User: What is the target, and where does this 74-residue minibinder sit on it?

Target sequence: MFPFFKEQITIGSLQLNFLVDGQDTDGSLVMFEMLVPSNARVPAPHFHVDVDETLYVLEGTLTMLHGADTRLLNPGDKLFIKRGLVHGFTNNHPQTARVLCALSPATIGPTYFRELAEVINAGGPPDMQRVLAIMKQHGLEPVKAS

Starting binder: MTIEEKFEKSAKIVKDLHFISEEEYKKKFNKVMEIVKTSGSKEEAKKKIEDLPWKAQNDGSLYGMAQAMEFVLD

Expert: The target is a bacterial cupin type-2 domain-containing protein. The modelled site spans strands around its Thr63 and Thr90, a loop from Asn39 to Ala44, and a loop and helix from Gly124 to Leu132. Binder helix 1 lies against the strands, while helices 3 and 4 cover the other parts. All structures and outcomes here come from computation rather than experiment. Each variant is compared with the baseline, the best design so far.

User: Which binds more strongly, M1L/L17F or the baseline?

Expert: The baseline, by a wide predicted margin. Binder Met1 has no lasting contact, but Leu17 in helix 1 nestles against target strand residues Thr63 to Leu65 and Gly88 to Thr90. Phenylalanine may be too bulky there, though the variant cannot be placed reliably and neither substitution is isolated.

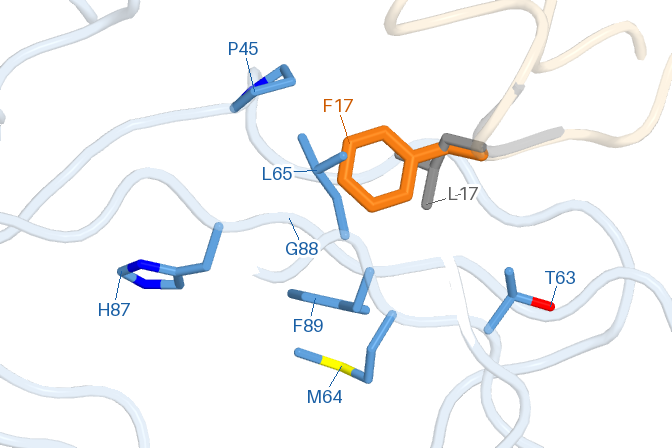
L17F is overlaid on the baseline pose, with the old side chain gray, the new one orange, and target residues including Thr63, Leu65 and Phe89 blue. The close-ups each come from a single predicted structure, whose polar contacts are dashed; a bond that most other predictions lack is treated as absent in the text.

User: Is Q67L/D74H worse at binding than the baseline?

Expert: Yes, it is predicted to be worse. Binder Gln67 in helix 4 rests on target Ala44, and the binder's terminal Asp74 grazes target Gln129 and Leu132. The variant's position is uncertain, so the contacts do not reveal which substitution hurts.

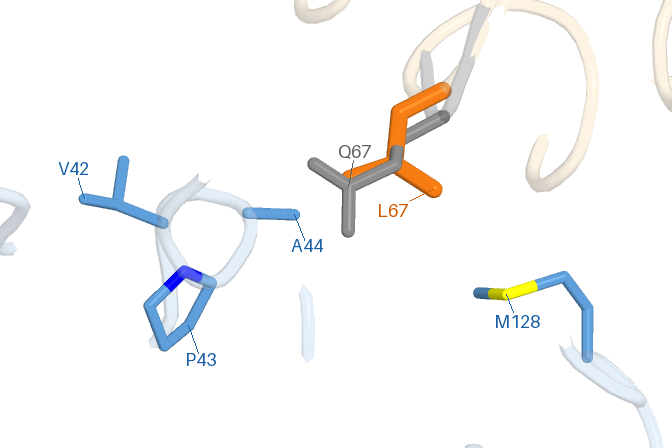
Q67L is shown with target Val42, Pro43, Ala44 and Met128.

User: Does D16K/H18L improve binding?

Expert: No, it is a large predicted regression. In binder helix 1, Asp16 only brushes target Thr70, while His18 lies against target Thr90. Leucine may be a poor replacement for a polar ring beside threonine, but the substitutions come together and give no dependable pose.

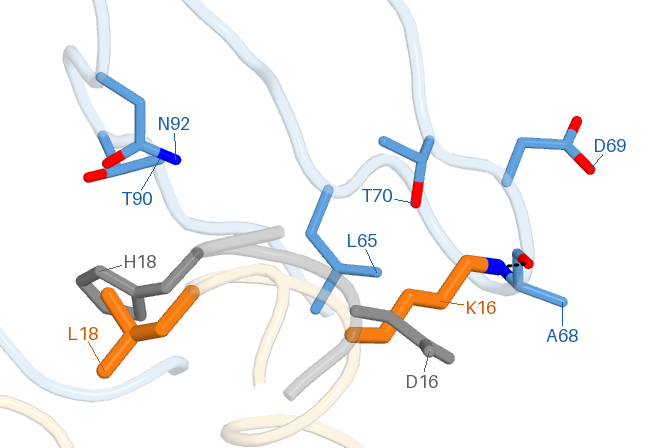
D16K and H18L appear with target Ala68, Thr70, Thr90 and Asn92.

User: How does N58M rank against the baseline?

Expert: The baseline is expected to bind more strongly. Binder Asn58 sits in a loop and hydrogen-bonds through its backbone to target Asn39. Methionine has the same backbone atoms, so asparagine may matter by shaping the loop. The variant's placement is too uncertain to confirm that.

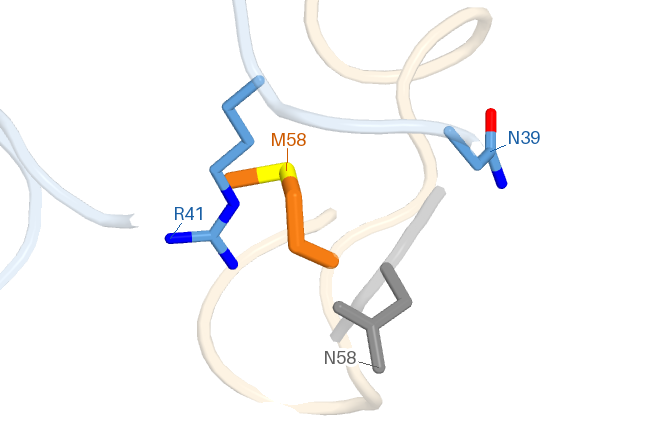
N58M is overlaid on the baseline pose beside target Asn39 and Arg41.

User: Is Y63R a weaker binder than the baseline?

Expert: Yes, much weaker in the prediction. Binder Tyr63 in helix 4 lies against target Arg41, and aromatic rings are good partners for arginine's flat, charged end. A second arginine would remove the ring and bring positive charges together, which may explain why no clear pose emerges.

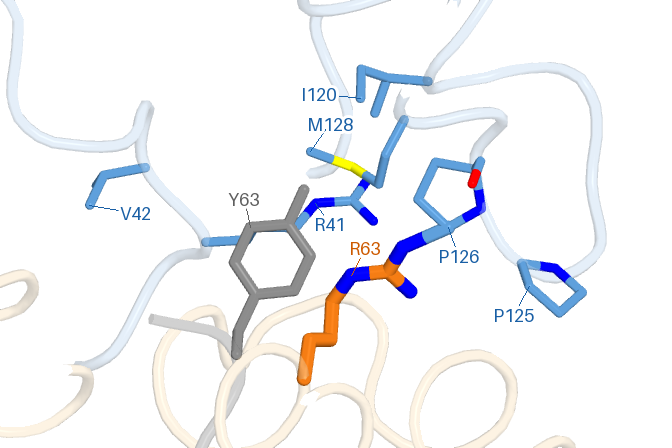
Y63R is shown with target Arg41, Val42, Ile120 and Met128.

User: Is D51M/Y63V an improvement?

Expert: No, computed binding declines. Binder Asp51 in helix 3 hardly reaches target Pro125, so suspicion falls on binder position 63, where valine may be too short to cover target Arg41. With paired substitutions and no trustworthy pose, that remains an inference.

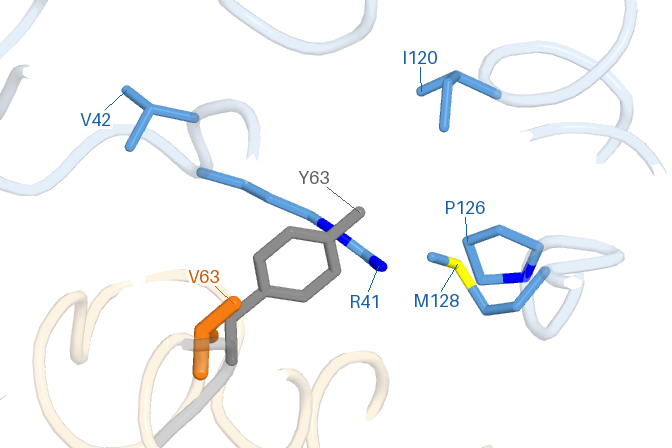
Y63V appears with target Arg41, Val42, Pro126 and Met128.

User: Which is stronger, E50S/P53M or the baseline?

Expert: The variant is predicted to be far stronger and becomes the baseline. In binder helix 3, Glu50 only skims target Pro125, Pro126 and Met128, whereas Ser50 hydrogen-bonds to the backbone of that Pro126. Binder Pro53 has a backbone hydrogen bond to target Arg41; Met53 instead lays a flexible, nonpolar chain on target Pro126 and Met128, which plausibly suits this greasy patch.

Elsewhere, binder Ile13 meets target Pro45, binder Asp74 meets target Leu132, and binder Gln67 hydrogen-bonds to the backbone of target Val42. The bond between the backbones of binder Gly60 and target Asn39 is lost. Neither substitution can take sole credit.

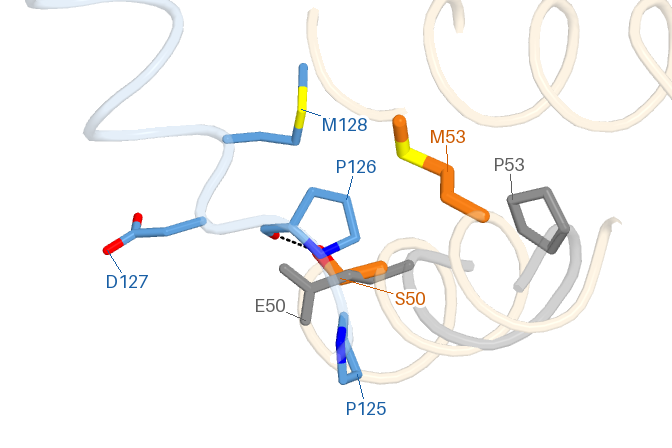
E50S and P53M are shown with target Pro125, Pro126, Asp127 and Met128.

User: Is K9L worse than this new baseline?

Expert: No, their predicted binding is comparable. Binder Lys9 in helix 1 touches target Ala145, while Leu9 keeps no consistent contact. That interaction seems dispensable, and the baseline stays as it is.

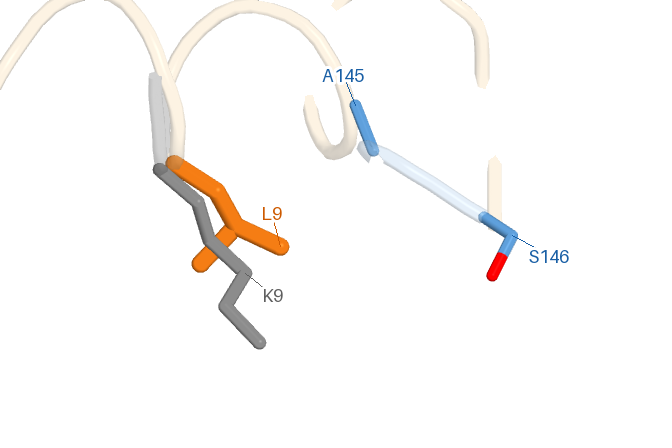
K9L appears with target Ala145 and Ser146.

User: Does L17K improve binding?

Expert: No, predicted binding falls sharply. Binder Leu17 fits against the target strands around Leu65 and Phe89, while the lysine variant has no reliable placement. Burying a charge on that surface is probably costly.

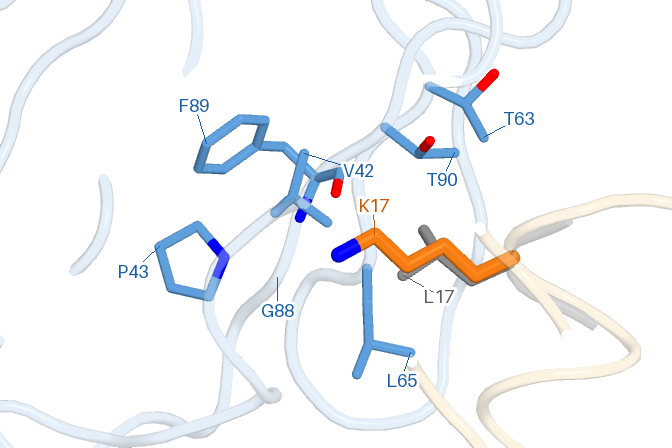
L17K is overlaid on the baseline pose among target Thr63, Leu65, Phe89 and Thr90.

User: How does H18L/D74W compare with the baseline?

Expert: The baseline is modelled as far stronger. Binder His18 contacts target Thr90, and binder Asp74 contacts target Leu132; where their replacements sit is unresolved. Both variants containing H18L fare badly, which suggests that the histidine matters, although the bulky tryptophan could also contribute.

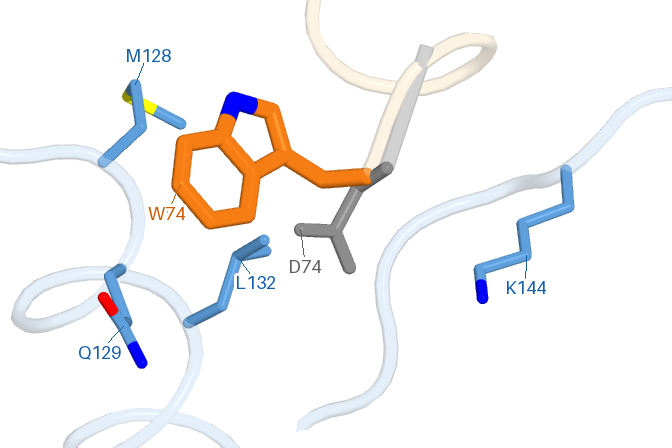
D74W is shown with target Met128, Gln129, Leu132 and Lys144.

User: Is D16K/S50E worse at binding than the baseline?

Expert: No, it is predicted to be better, and both substitutions carry forward. Where binder Asp16 merely grazes target Thr70, the longer Lys16 donates a hydrogen bond to the backbone of target Ala68. At binder position 50, serine's bond to target Pro126 gives way to glutamate lying along target Pro126 and Met128 and bonding to the latter's backbone, despite the like charge of target Asp127 nearby. Binder Gly60 regains its bond to the backbone of target Asn39, and binder Lys9 leaves target Ala145.

Either substitution could drive the gain. Still, the result suggests that Met53 matters more than Ser50 in E50S/P53M, and that H18L is the likelier liability in D16K/H18L.

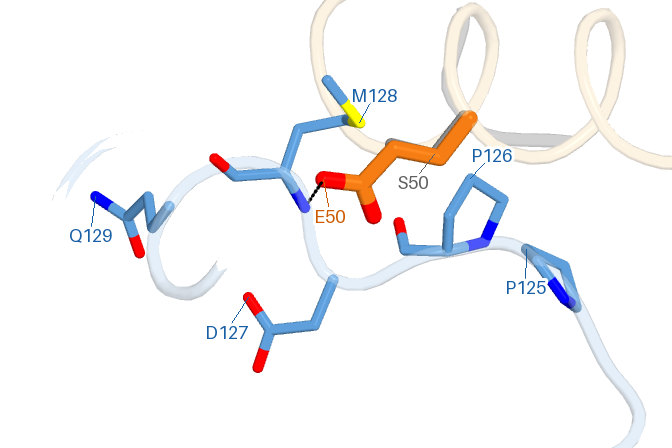
S50E appears with target Pro126, Asp127 and Met128.

User: Does F19N represent an improvement?

Expert: No, computed binding is neither better nor worse, so it is not kept. Binder Phe19, in the loop after helix 1, covers target Thr63, Thr70, Leu72 and Asn92, while Asn19 just brushes that Asn92. The ring apparently contributes less than its contacts suggest.

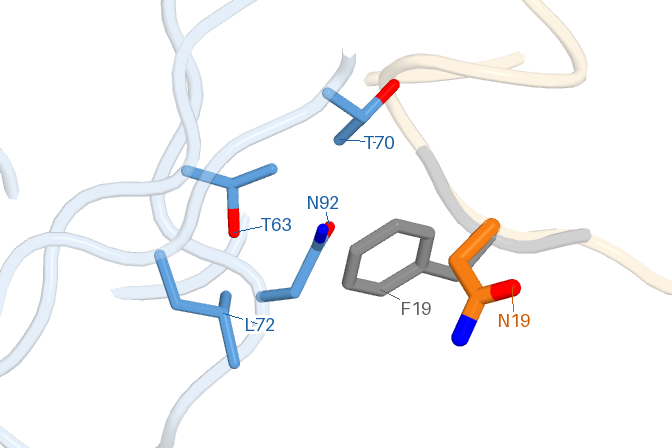
F19N is shown with target Thr63, Thr70, Leu72 and Asn92.

User: Which binds more strongly, L17Y/W54L or the baseline?

Expert: The predictions heavily favor the baseline. Binder Leu17 sits on the target strands, and binder Trp54 in helix 3 spreads over target Gly123, Gly124 and Pro125. The variant yields no convincing pose. Tyrosine may crowd the strands, as phenylalanine might, but losing the broad tryptophan ring could hurt too.

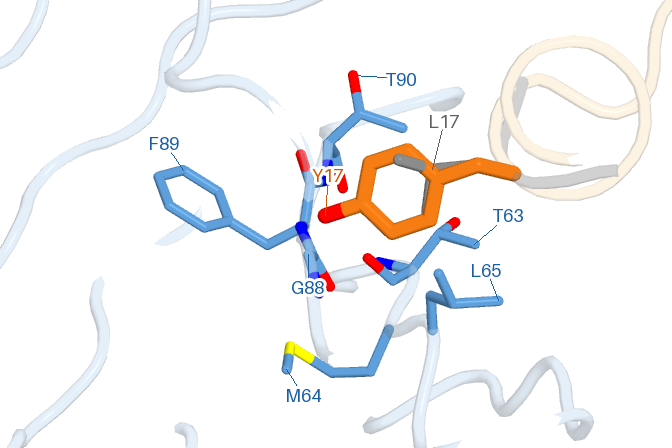
L17Y is overlaid on the baseline pose near target Thr63, Leu65, Phe89 and Thr90.

User: Is M53E/W54L worse than the baseline?

Expert: Yes, far worse by prediction. Binder Met53 rests on target Pro126 and Met128, whereas Glu53 scarcely reaches them or target Arg41. Binder Leu54 keeps target Pro125 but misses both glycines. Binder Glu50 also shifts onto target Pro125, away from Pro126 and Asp127, and loses its hydrogen bond to target Met128. This loop seems to need broad nonpolar cover, though each substitution's share is unknown.

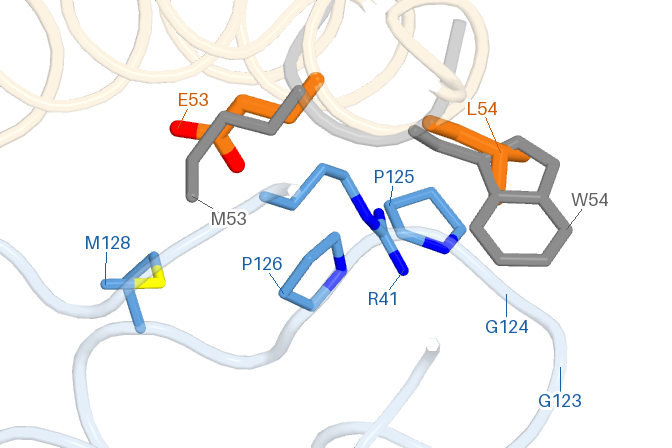
M53E and W54L appear with target Arg41, Gly123 to Pro126, and Met128.

User: Does E70Y improve binding?

Expert: Yes, it is a predicted improvement and joins the baseline. Binder Glu70 in helix 4 contacts only target Met128. Tyr70 keeps that contact, extends to target Leu132 and hydrogen-bonds to target Gln129. The gain belongs to this substitution, probably because the ring covers the target helix's nonpolar face while the hydroxyl offers a polar partner.

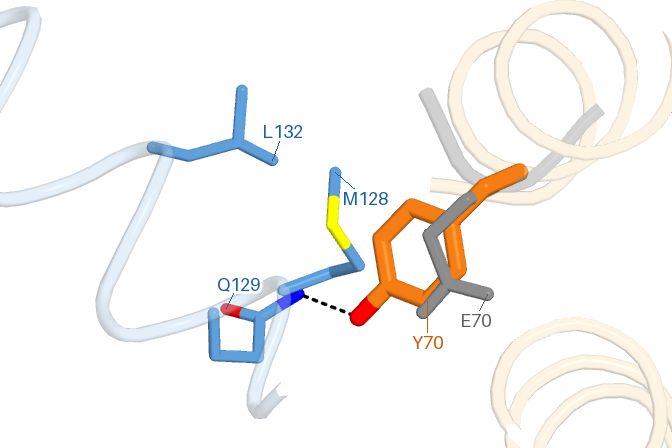
E70Y is shown with target Met128, Gln129 and Leu132.

User: Which is stronger, F19N/D51E or the baseline?

Expert: Neither; they look equivalent in the predictions, and the baseline stands. Binder Asn19 gives up phenylalanine's contacts with target Thr63 and Leu72 and only skims target Asn92. Binder Glu51 settles on target Pro125, which the shorter aspartate hardly reaches, without any net benefit.

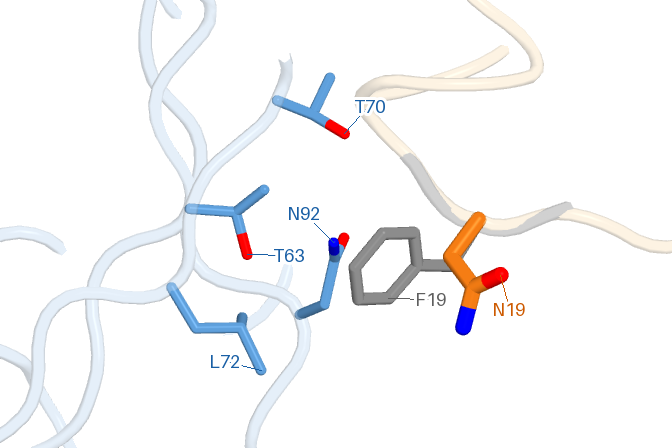
F19N appears beside target Thr63, Thr70, Leu72 and Asn92.

User: Is F19N alone worse than this baseline?

Expert: No, modelled binding is comparable, and binder Phe19 stays. Asparagine again trades the ring's packing for a glancing contact with target Asn92. This suggests that D51E is also roughly neutral, with no hidden loss to offset.

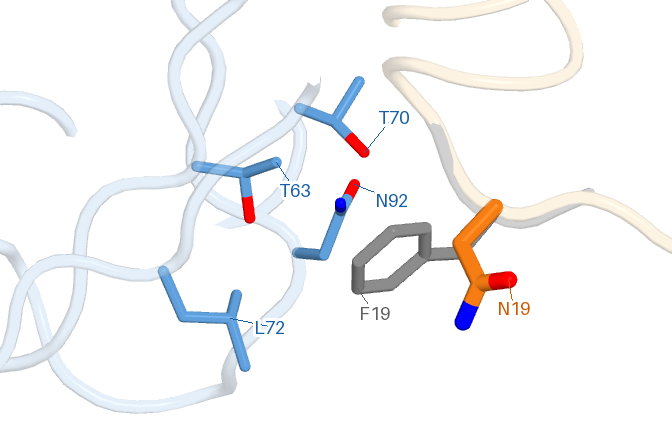
F19N is drawn with target Thr63, Thr70, Leu72 and Asn92.

User: Is Y63E/Y70I an improvement?

Expert: No, it is a large computed regression. Binder Glu63 stays against target Arg41 and adds a salt bridge, while binder Ile70 keeps target Met128 but loses Leu132 and Gln129. Helix 1 shifts too: binder Ile13 moves from target Leu65 to Pro45 and Val143, binder Lys16 swaps its packing against target Thr70 for a backbone hydrogen bond, and binder Leu17 loses target Thr63. A salt bridge apparently cannot make up for removing both rings.

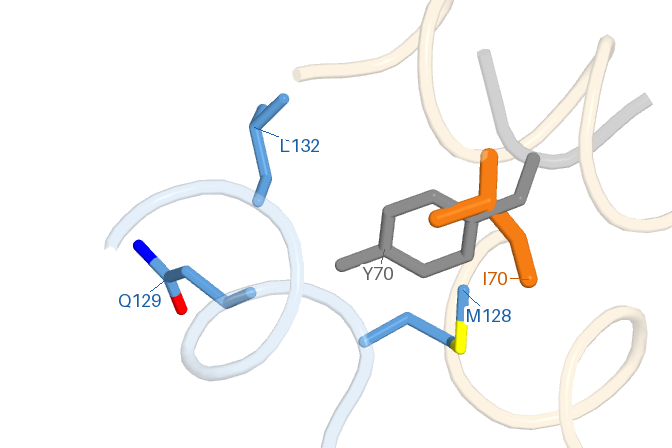
Y70I is shown with target Met128, Gln129 and Leu132.

User: Which design is best overall?

Expert: The one carrying D16K/P53M/E70Y, with binder position 50 back at its starting glutamate. It is predicted to bind far better than the start, with a confidently modelled interface.

Final binder: MTIEEKFEKSAKIVKKLHFISEEEYKKKFNKVMEIVKTSGSKEEAKKKIEDLMWKAQNDGSLYGMAQAMYFVLD

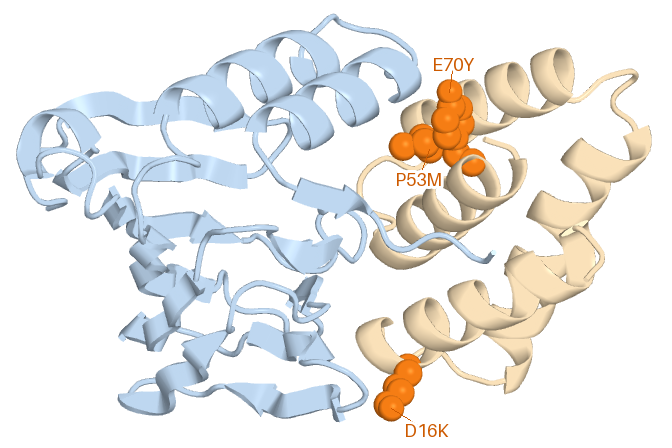
The whole final complex shows the target in pale blue and the binder in pale orange, with the D16K, P53M and E70Y side chains as orange spheres.

User: What does this target want from a binder?

Expert: On the target strands, the predictions favor a medium-sized aliphatic residue, binder Leu17, flanked by His18 and probably Lys16, which reaches the target backbone. Along target Gly123 to Met128, they favor broad nonpolar cover from binder Met53 and Trp54. In binder helix 4 they favor aromatic rings: Tyr63 against target Arg41, and Tyr70 across target Met128, Gln129 and Leu132. They also prefer asparagine to methionine at binder position 58. Binder Gln67 and Phe71 contact the site around target Ala44, but their individual contributions are untested.

The predictions disfavor lysine at binder position 17 and arginine at 63. Paired substitutions also warn against aromatic rings at 17, leucine at 18 or 54, and glutamate at 53 or 63. Binder positions 9, 19 and probably 51 tolerate the substitutions tried, so a visible contact does not by itself mean that predicted binding depends on it.